The target is a DUF2505 domain-containing protein from Tsukamurella.

Target sequence: MPRRFSVRADSPAPVAAVLGAFGDARYWRDRFTEFGGGLELTALDVDDAGAISVRTVQDVRRESMAPLLARLYPRELRVLATERWVPVGDSADGTITVTVQGAPGAGEAAARLDAADRGCVLRVDGEVRVRVPVLGGPVERLVAHGFAAHVPELQRFTDEWLAAHA

Starting minibinder sequence: MMTKEDFKELLKFVIKKKENPFVYVVIVRAYVKSLRRNGEKVDPLEIIEVMVEVFKVYDPNFEDYKDAFDEAAEEIKQ

Modelled complex:
Amino acid sequence: MPRRFSVRADSPAPVAAVLGAFGDARYWRDRFTEFGGGLELTALDVDDAGAISVRTVQDVRRESMAPLLARLYPRELRVLATERWVPVGDSADGTITVTVQGAPGAGEAAARLDAADRGCVLRVDGEVRVRVPVLGGPVERLVAHGFAAHVPELQRFTDEWLAAHA
Amino acid sequence: MMTKEDFKELLKFVIKKKENPFVYVVIVRAYVKSLRRNGEKVDPLEIIEVMVEVFKVYDPNFEDYKDAFDEAAEEIKQ
Repeated sequence: MPRRFSVRADSPAPVAAVLGAFGDARYWRDRFTEFGGGLELTALDVDDAGAISVRTVQDVRRESMAPLLARLYPRELRVLATERWVPVGDSADGTITVTVQGAPGAGEAAARLDAADRGCVLRVDGEVRVRVPVLGGPVERLVAHGFAAHVPELQRFTDEWLAAHA
Repeated sequence: MMTKEDFKELLKFVIKKKENPFVYVVIVRAYVKSLRRNGEKVDPLEIIEVMVEVFKVYDPNFEDYKDAFDEAAEEIKQ
């Protein structure tokens, strides 16, 4: 049974500025450097309506723990993620999917940026599924909680990035 | 073979690097597979206790996780 999480993060940046960052390849590369490394932006598209589609791949074996994990896992282990953001009036709707190639894990989230008096509010509601024998449920709880903690950190990074690139 | 100490070091590294939380799935699965490959018993409660030990020391947000770890331990006992 999927493990759900919900999280809120405030930003001093307006929705349009946050979307501007999401549409900028430099933002994603800088974000990947800050959070784990080993991430590659494999697609970034901004259409005529301002909708943003992002695809990333993280090679777990190469960057964070490569020497030790490479000895134990001869196959490539990758975290594949997609994000899509659609402007809706003064707001934006987001969808996020994450899959783990080489290990049994997946996640999905619905997100929203809403305008506020002093910037915007990000809300994320997601689900996590992990298929590890005996430990799947416990690991799902930890992963879901980790995402709930991770989202505000990502938003703080975005705020700092926007301030530095204004 | 991934030892318990190797498992701890990988967890510490992931916490300090602020890795994507799905990386914990990778690490736990790798440790379980290593134990099985070497004929060792997989004790889920012991694995959770080791994770608590590491998160308690290295994750500044451990108090936010504490209930999740407690629930995980109770789920295993059932």

All structures and mutation effects described here come from computation, and none has been measured in the laboratory.

## Design 1: E63D

What happens when the binder's Glu63, in helix 4, is shortened to aspartate?

E63D leaves predicted binding essentially unchanged. Neither side chain makes a lasting contact with the target and both are negatively charged, so the interface probably has little to respond to. The starting design remains the incumbent, the best design so far and the basis for the next mutation.

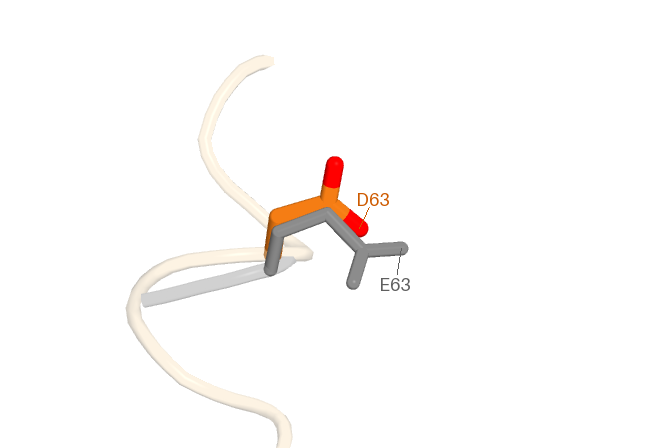
E63D is shown with the old side chain in gray and the new one in orange; target residues, blue in the close-ups, are too distant to appear here. Only one of the repeated predictions is pictured each time, with dashes for its possible hydrogen bonds; the text counts only contacts that most of the models share.

## Design 2: Y65F

Does the binder's Tyr65, in helix 4, need its hydroxyl group?

Y65F is neither favored nor disfavored by the calculation, and the incumbent stays. Tyrosine rests against the target's His145, while phenylalanine touches both His145 and Leu142. The hydroxyl appears dispensable, and reaching Leu142 brings no evident benefit in itself.

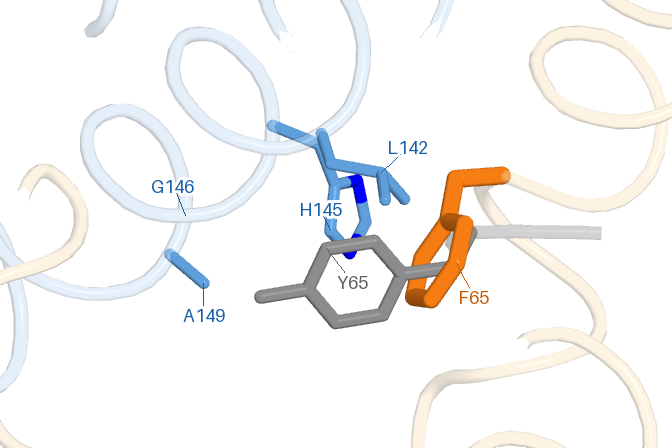
Y65F is shown with the target's Leu142, His145, Gly146 and Ala149.

## Design 3: E71D

Can a shorter acid stand in for Glu71 in the binder's helix 4?

The calculation rates E71D about level with the incumbent, so it is not kept. Like glutamate, aspartate lies against the target's Arg141 and forms a salt bridge with it. The long, flexible arginine can presumably meet a carboxylate on either length of side chain.

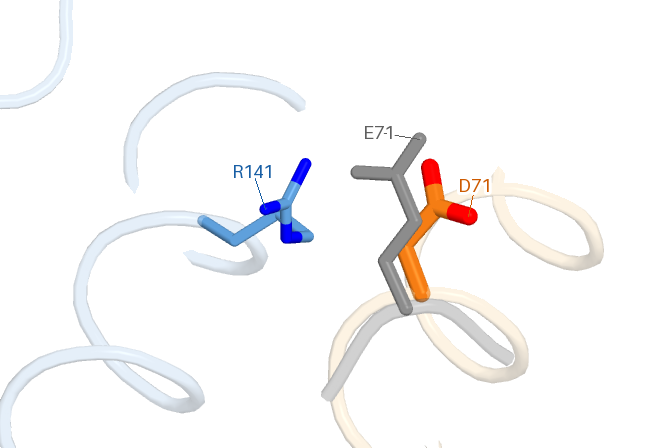
E71D is shown beside the target's Arg141.

## Design 4: L10K

What follows from putting lysine in place of Leu10 in the binder's helix 1?

L10K makes little difference to predicted binding, and leucine stays. Leucine contacts the target's Met65 and Leu68, whereas lysine holds only Met65, plausibly through the hydrocarbon part of its side chain.

Elsewhere, the binder's Met2 loses the target's Leu72, while the binder's Arg37 meets that leucine and Lys33 hydrogen-bonds to its backbone. Gains and losses such as these may roughly cancel.

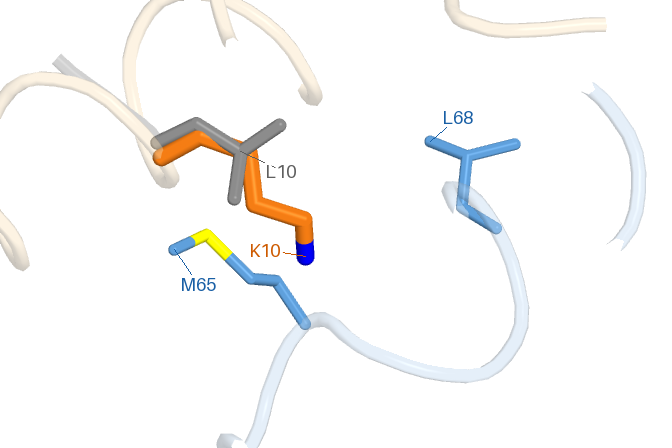
L10K is shown with the target's Met65 and Leu68.

## Design 5: N61H

How does histidine compare with Asn61 in the binder loop before helix 4?

N61H is neutral in the calculation and is not carried forward. Asparagine only grazes the target's Glu153, and histidine makes a hydrogen bond to it. A new hydrogen bond need not be a net gain, and this one may simply replace bonds that both partners would otherwise make to water.

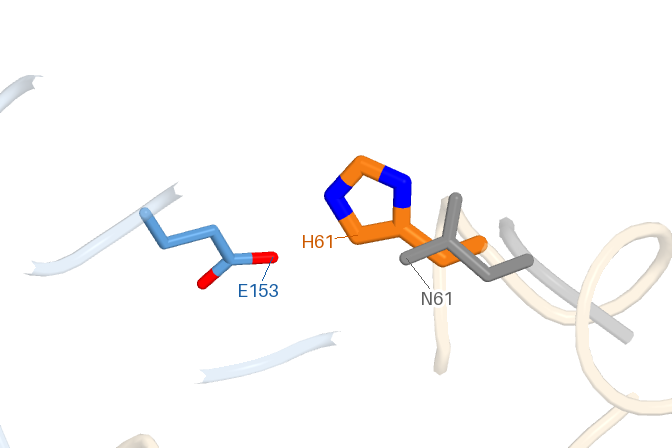
N61H is shown next to the target's Glu153.

## Design 6: F22I

What is the effect of exchanging the binder's aromatic Phe22, near the start of helix 2, for isoleucine?

F22I is predicted to improve binding greatly, and this design becomes the incumbent. Both side chains occupy a hydrophobic pocket formed by the target's Val98, Val100, Gly105, Ala106 and Phe147. Phenylalanine also touches the target's Gly107, Val128 and Val143; in this design isoleucine gives those up and meets Val79.

A likely reading is that the smaller, branched side chain fits the pocket better than a rigid ring and lets helix 2 settle. Consistent with that, Arg29 farther along the binder's helix gains a hydrogen bond to the target's Tyr73.

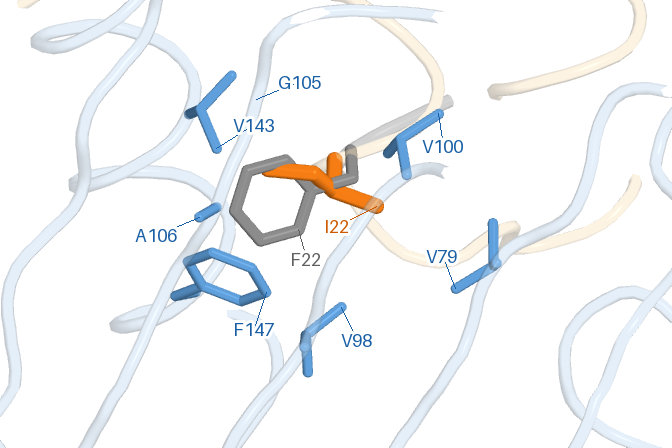
F22I is shown among the target's Val79, Val98, Val100, Gly105, Ala106, Val143 and Phe147.

## Design 7: V25A

With Ile22 in place, what comes of trimming the binder's Val25, one turn along helix 2, to alanine?

The calculation strongly favors V25A, making F22I+V25A the incumbent. Valine and alanine both contact the target's Val130, so the direct contact does not explain the gain.

Valine may crowd this part of the interface, and alanine is also the better helix former. Changes elsewhere suggest a closer overall fit: the binder's Phe13 meets the target's Glu63, the binder's Lys17 forms a salt bridge with that glutamate, and the binder's Asn20 rests against the target's Phe147.

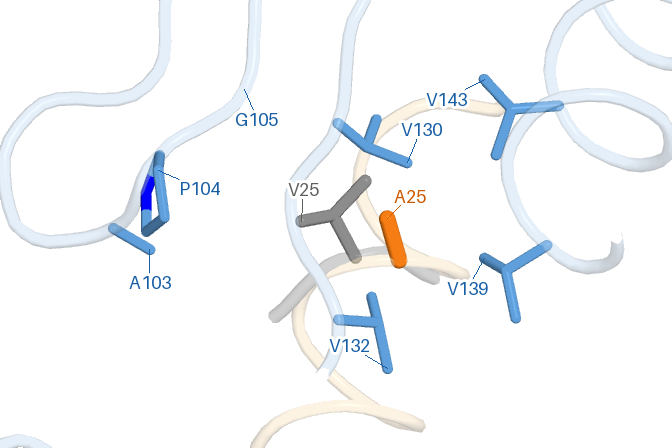
V25A is shown with nearby target residues, including Pro104, Val130, Val132, Val139 and Val143.

## Design 8: R36K

Does it matter whether position 36 in the binder's helix 2 holds arginine or lysine?

With R36K, predicted binding is about the same, and the incumbent keeps arginine. Either residue only brushes the target's Pro133, so this swap of one positive side chain for another probably lies too far toward the edge of the interface to matter.

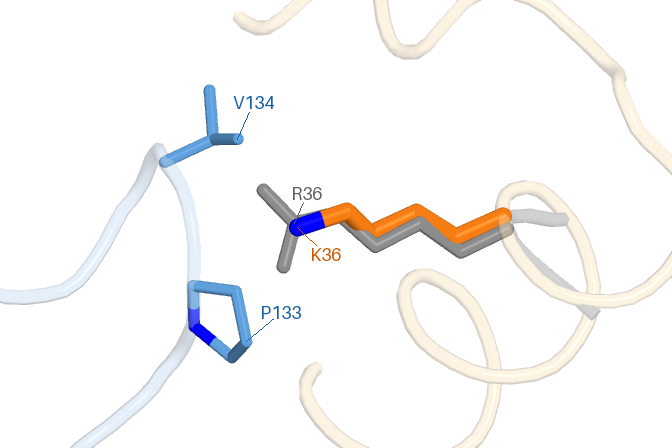
R36K is shown near the target's Pro133 and Val134.

## Design 9: F69M

How does the binder fare with methionine in place of Phe69 in helix 4?

F69M is predicted to impair binding and is dropped. Both residues touch the target's Leu142, but a flexible methionine may support that contact less firmly than a broad ring does. The effect could also be indirect: among several shifts elsewhere, the binder's Ile22 loses the target's Phe147 and the binder's Leu10 loses the target's Leu69.

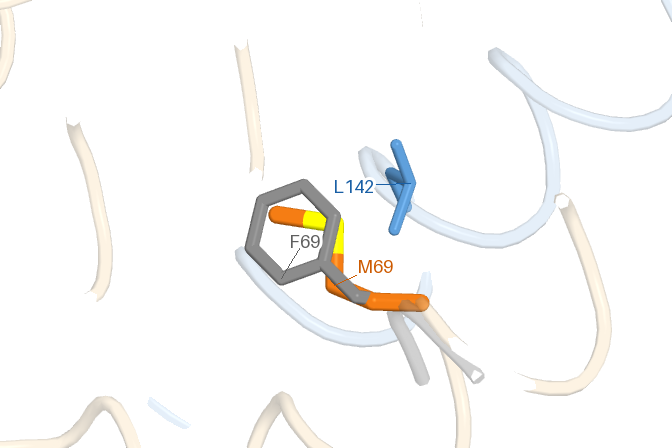
F69M is shown beside the target's Leu142.

## Design 10: Y65W

What does a larger aromatic side chain, tryptophan, do in place of the binder's Tyr65?

Y65W is favored by the calculation, and the incumbent is now F22I+V25A+Y65W. In this background tyrosine contacts the target's His145 and Gly146. Tryptophan keeps both and adds Leu142 on the same target helix.

Phenylalanine also reaches Leu142, without benefit, in the starting background, so that contact alone is unlikely to be the reason. The wider indole ring may cover this stretch of helix more fully. New contacts elsewhere, such as the binder's Ile48 with the target's Leu135, may contribute too.

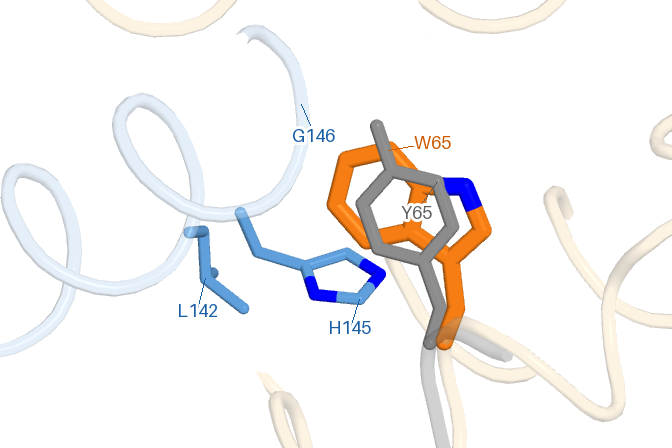
Y65W is shown with the target's Leu142, His145 and Gly146.

## Design 11: V26F

What happens when Val26, in the binder's helix 2, is enlarged to phenylalanine?

The calculation disfavors V26F, so valine stays. Valine sits against the target's Tyr73, Leu77 and Val100, and its backbone hydrogen-bonds to Tyr73. Phenylalanine retains all of this and also reaches the target's Ala103.

Farther along the binder's helix, however, Arg29 loses its hydrogen bond to the target's Tyr73, and Ser34 and Arg37 both lose the target's Leu72. The ring may act as a wedge, gaining a local contact while lifting the rest of the helix.

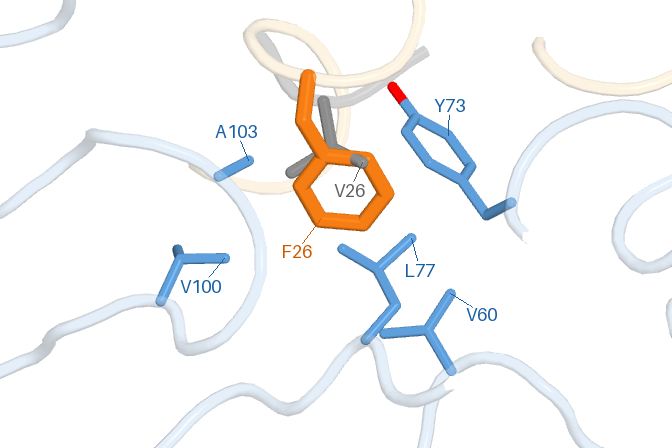
V26F is shown among the target's Val60, Tyr73, Leu77, Val100 and Ala103.

## Design 12: E71W

How does tryptophan compare with the acidic Glu71 in the binder's helix 4?

E71W is predicted to impair binding, and the incumbent stands. Glutamate lies along the target's Arg141 and pairs with its charge, while tryptophan finds no stable partner on the target. Salt bridges from the binder's Lys17 and Glu19 to the target's Glu63 and Arg62, respectively, also disappear. Since aspartate is tolerated at position 71, negative charge seems to matter more there than exact length.

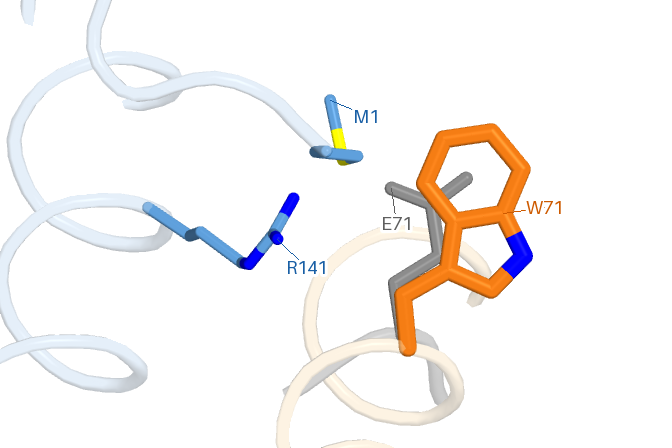
E71W is shown with the target's Met1 and Arg141.

## Design 13: K17N

What is the result of replacing the binder's Lys17, at the end of helix 1, with uncharged asparagine?

Predicted binding hardly moves with K17N, and the mutation is not kept. The salt bridge to the target's Glu63 is lost, but the main-chain hydrogen bond to the backbone of the target's Gly36 survives. That bond needs no particular side chain, and the salt bridge apparently adds little.

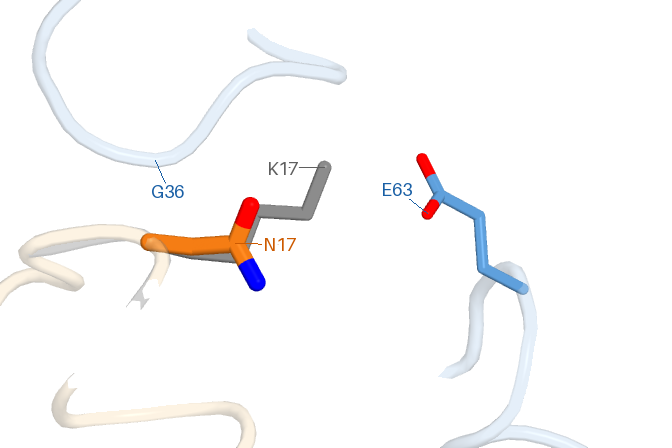
K17N is shown with the target's Gly36 and Glu63.

## Design 14: P21W

What changes when tryptophan takes the place of Pro21 at the start of the binder's helix 2?

P21W is disfavored by the calculation, so proline remains. Proline nestles against the target's Gly146, Phe147 and His150. Tryptophan keeps Gly146 but trades the other two for Leu142 and Val143.

The binder's neighboring Ile22 also loses the target's Val143 and Phe147, which suggests that the bulky ring disturbs its seating in the pocket. Proline is well suited to the first turn of a helix, and that advantage may be lost as well.

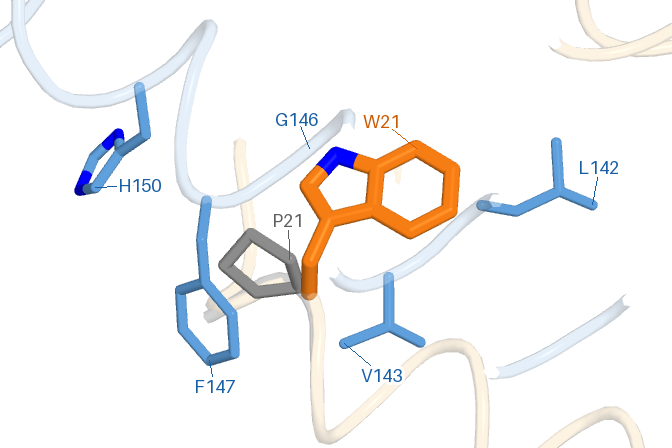
P21W is shown with the target's Leu142, Val143, Gly146, Phe147 and His150.

## Design 15: E19M

How does nonpolar methionine fare in place of Glu19, in the loop between the binder's first two helices?

E19M comes out about even with the incumbent in the calculation and is not adopted. Glutamate hydrogen-bonds to the target's Gln58 and forms a salt bridge with Arg62; methionine instead leans on the target's Val60. The hydrophobic contact may make up for the polar ones it replaces.

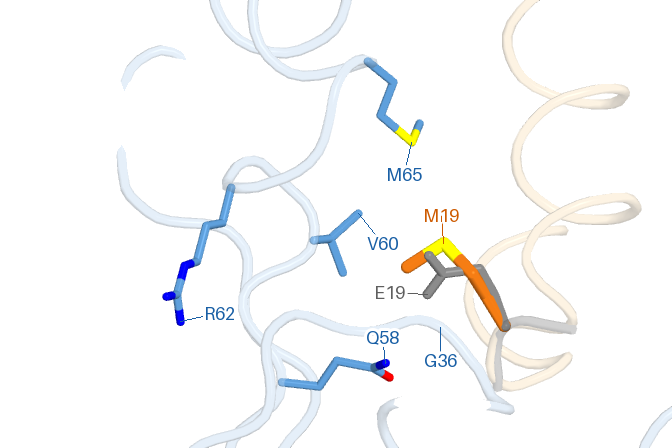
E19M is shown with the target's Gly36, Gln58, Val60, Arg62 and Met65.

## What the target wants from a binder

The best design overall is F22I+V25A+Y65W. It is predicted to bind far better than the starting design, and its interface is modelled with confidence.

Final sequence: MMTKEDFKELLKFVIKKKENPIVYAVIVRAYVKSLRRNGEKVDPLEIIEVMVEVFKVYDPNFEDWKDAFDEAAEEIKQ

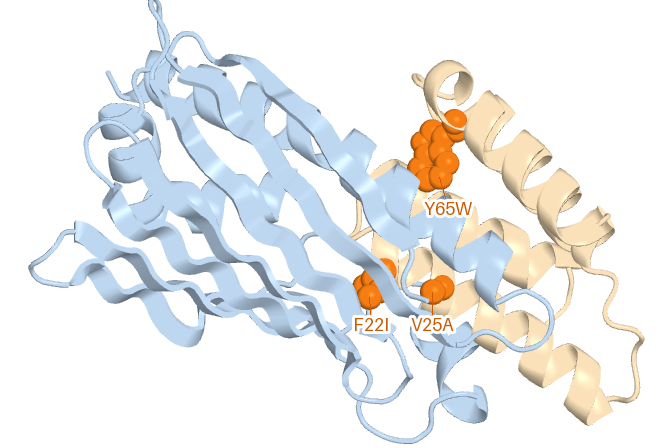
The whole final complex is shown with the target in pale blue, the binder in pale orange and the side chains of F22I+V25A+Y65W as orange spheres.

The predictions favor compact, nonpolar side chains where the binder's helix 2 meets the target. The largest gains come from isoleucine at 22, in the pocket around the target's Val98, Val100 and Phe147, and alanine at 25, against the target's Val130. Proline at 21 and valine at 26 complete this face. At all four positions, the bulkier residue examined fares worse.

On the binder's helix 4, the predictions favor large aromatics facing the target helix that carries Leu142 and His145: tryptophan over tyrosine at 65, and phenylalanine over methionine at 69. They also favor an acid at 71, either glutamate or aspartate, to pair with the target's Arg141.

Binder positions 10, 17, 19, 36, 61 and 63 each tolerate the one substitution examined, even where a hydrogen bond or salt bridge comes or goes. The choices to avoid, according to the calculation, are extra bulk on the contact face of helix 2, a flexible methionine in place of the ring at 69, and a bulky uncharged residue in place of the acid at 71.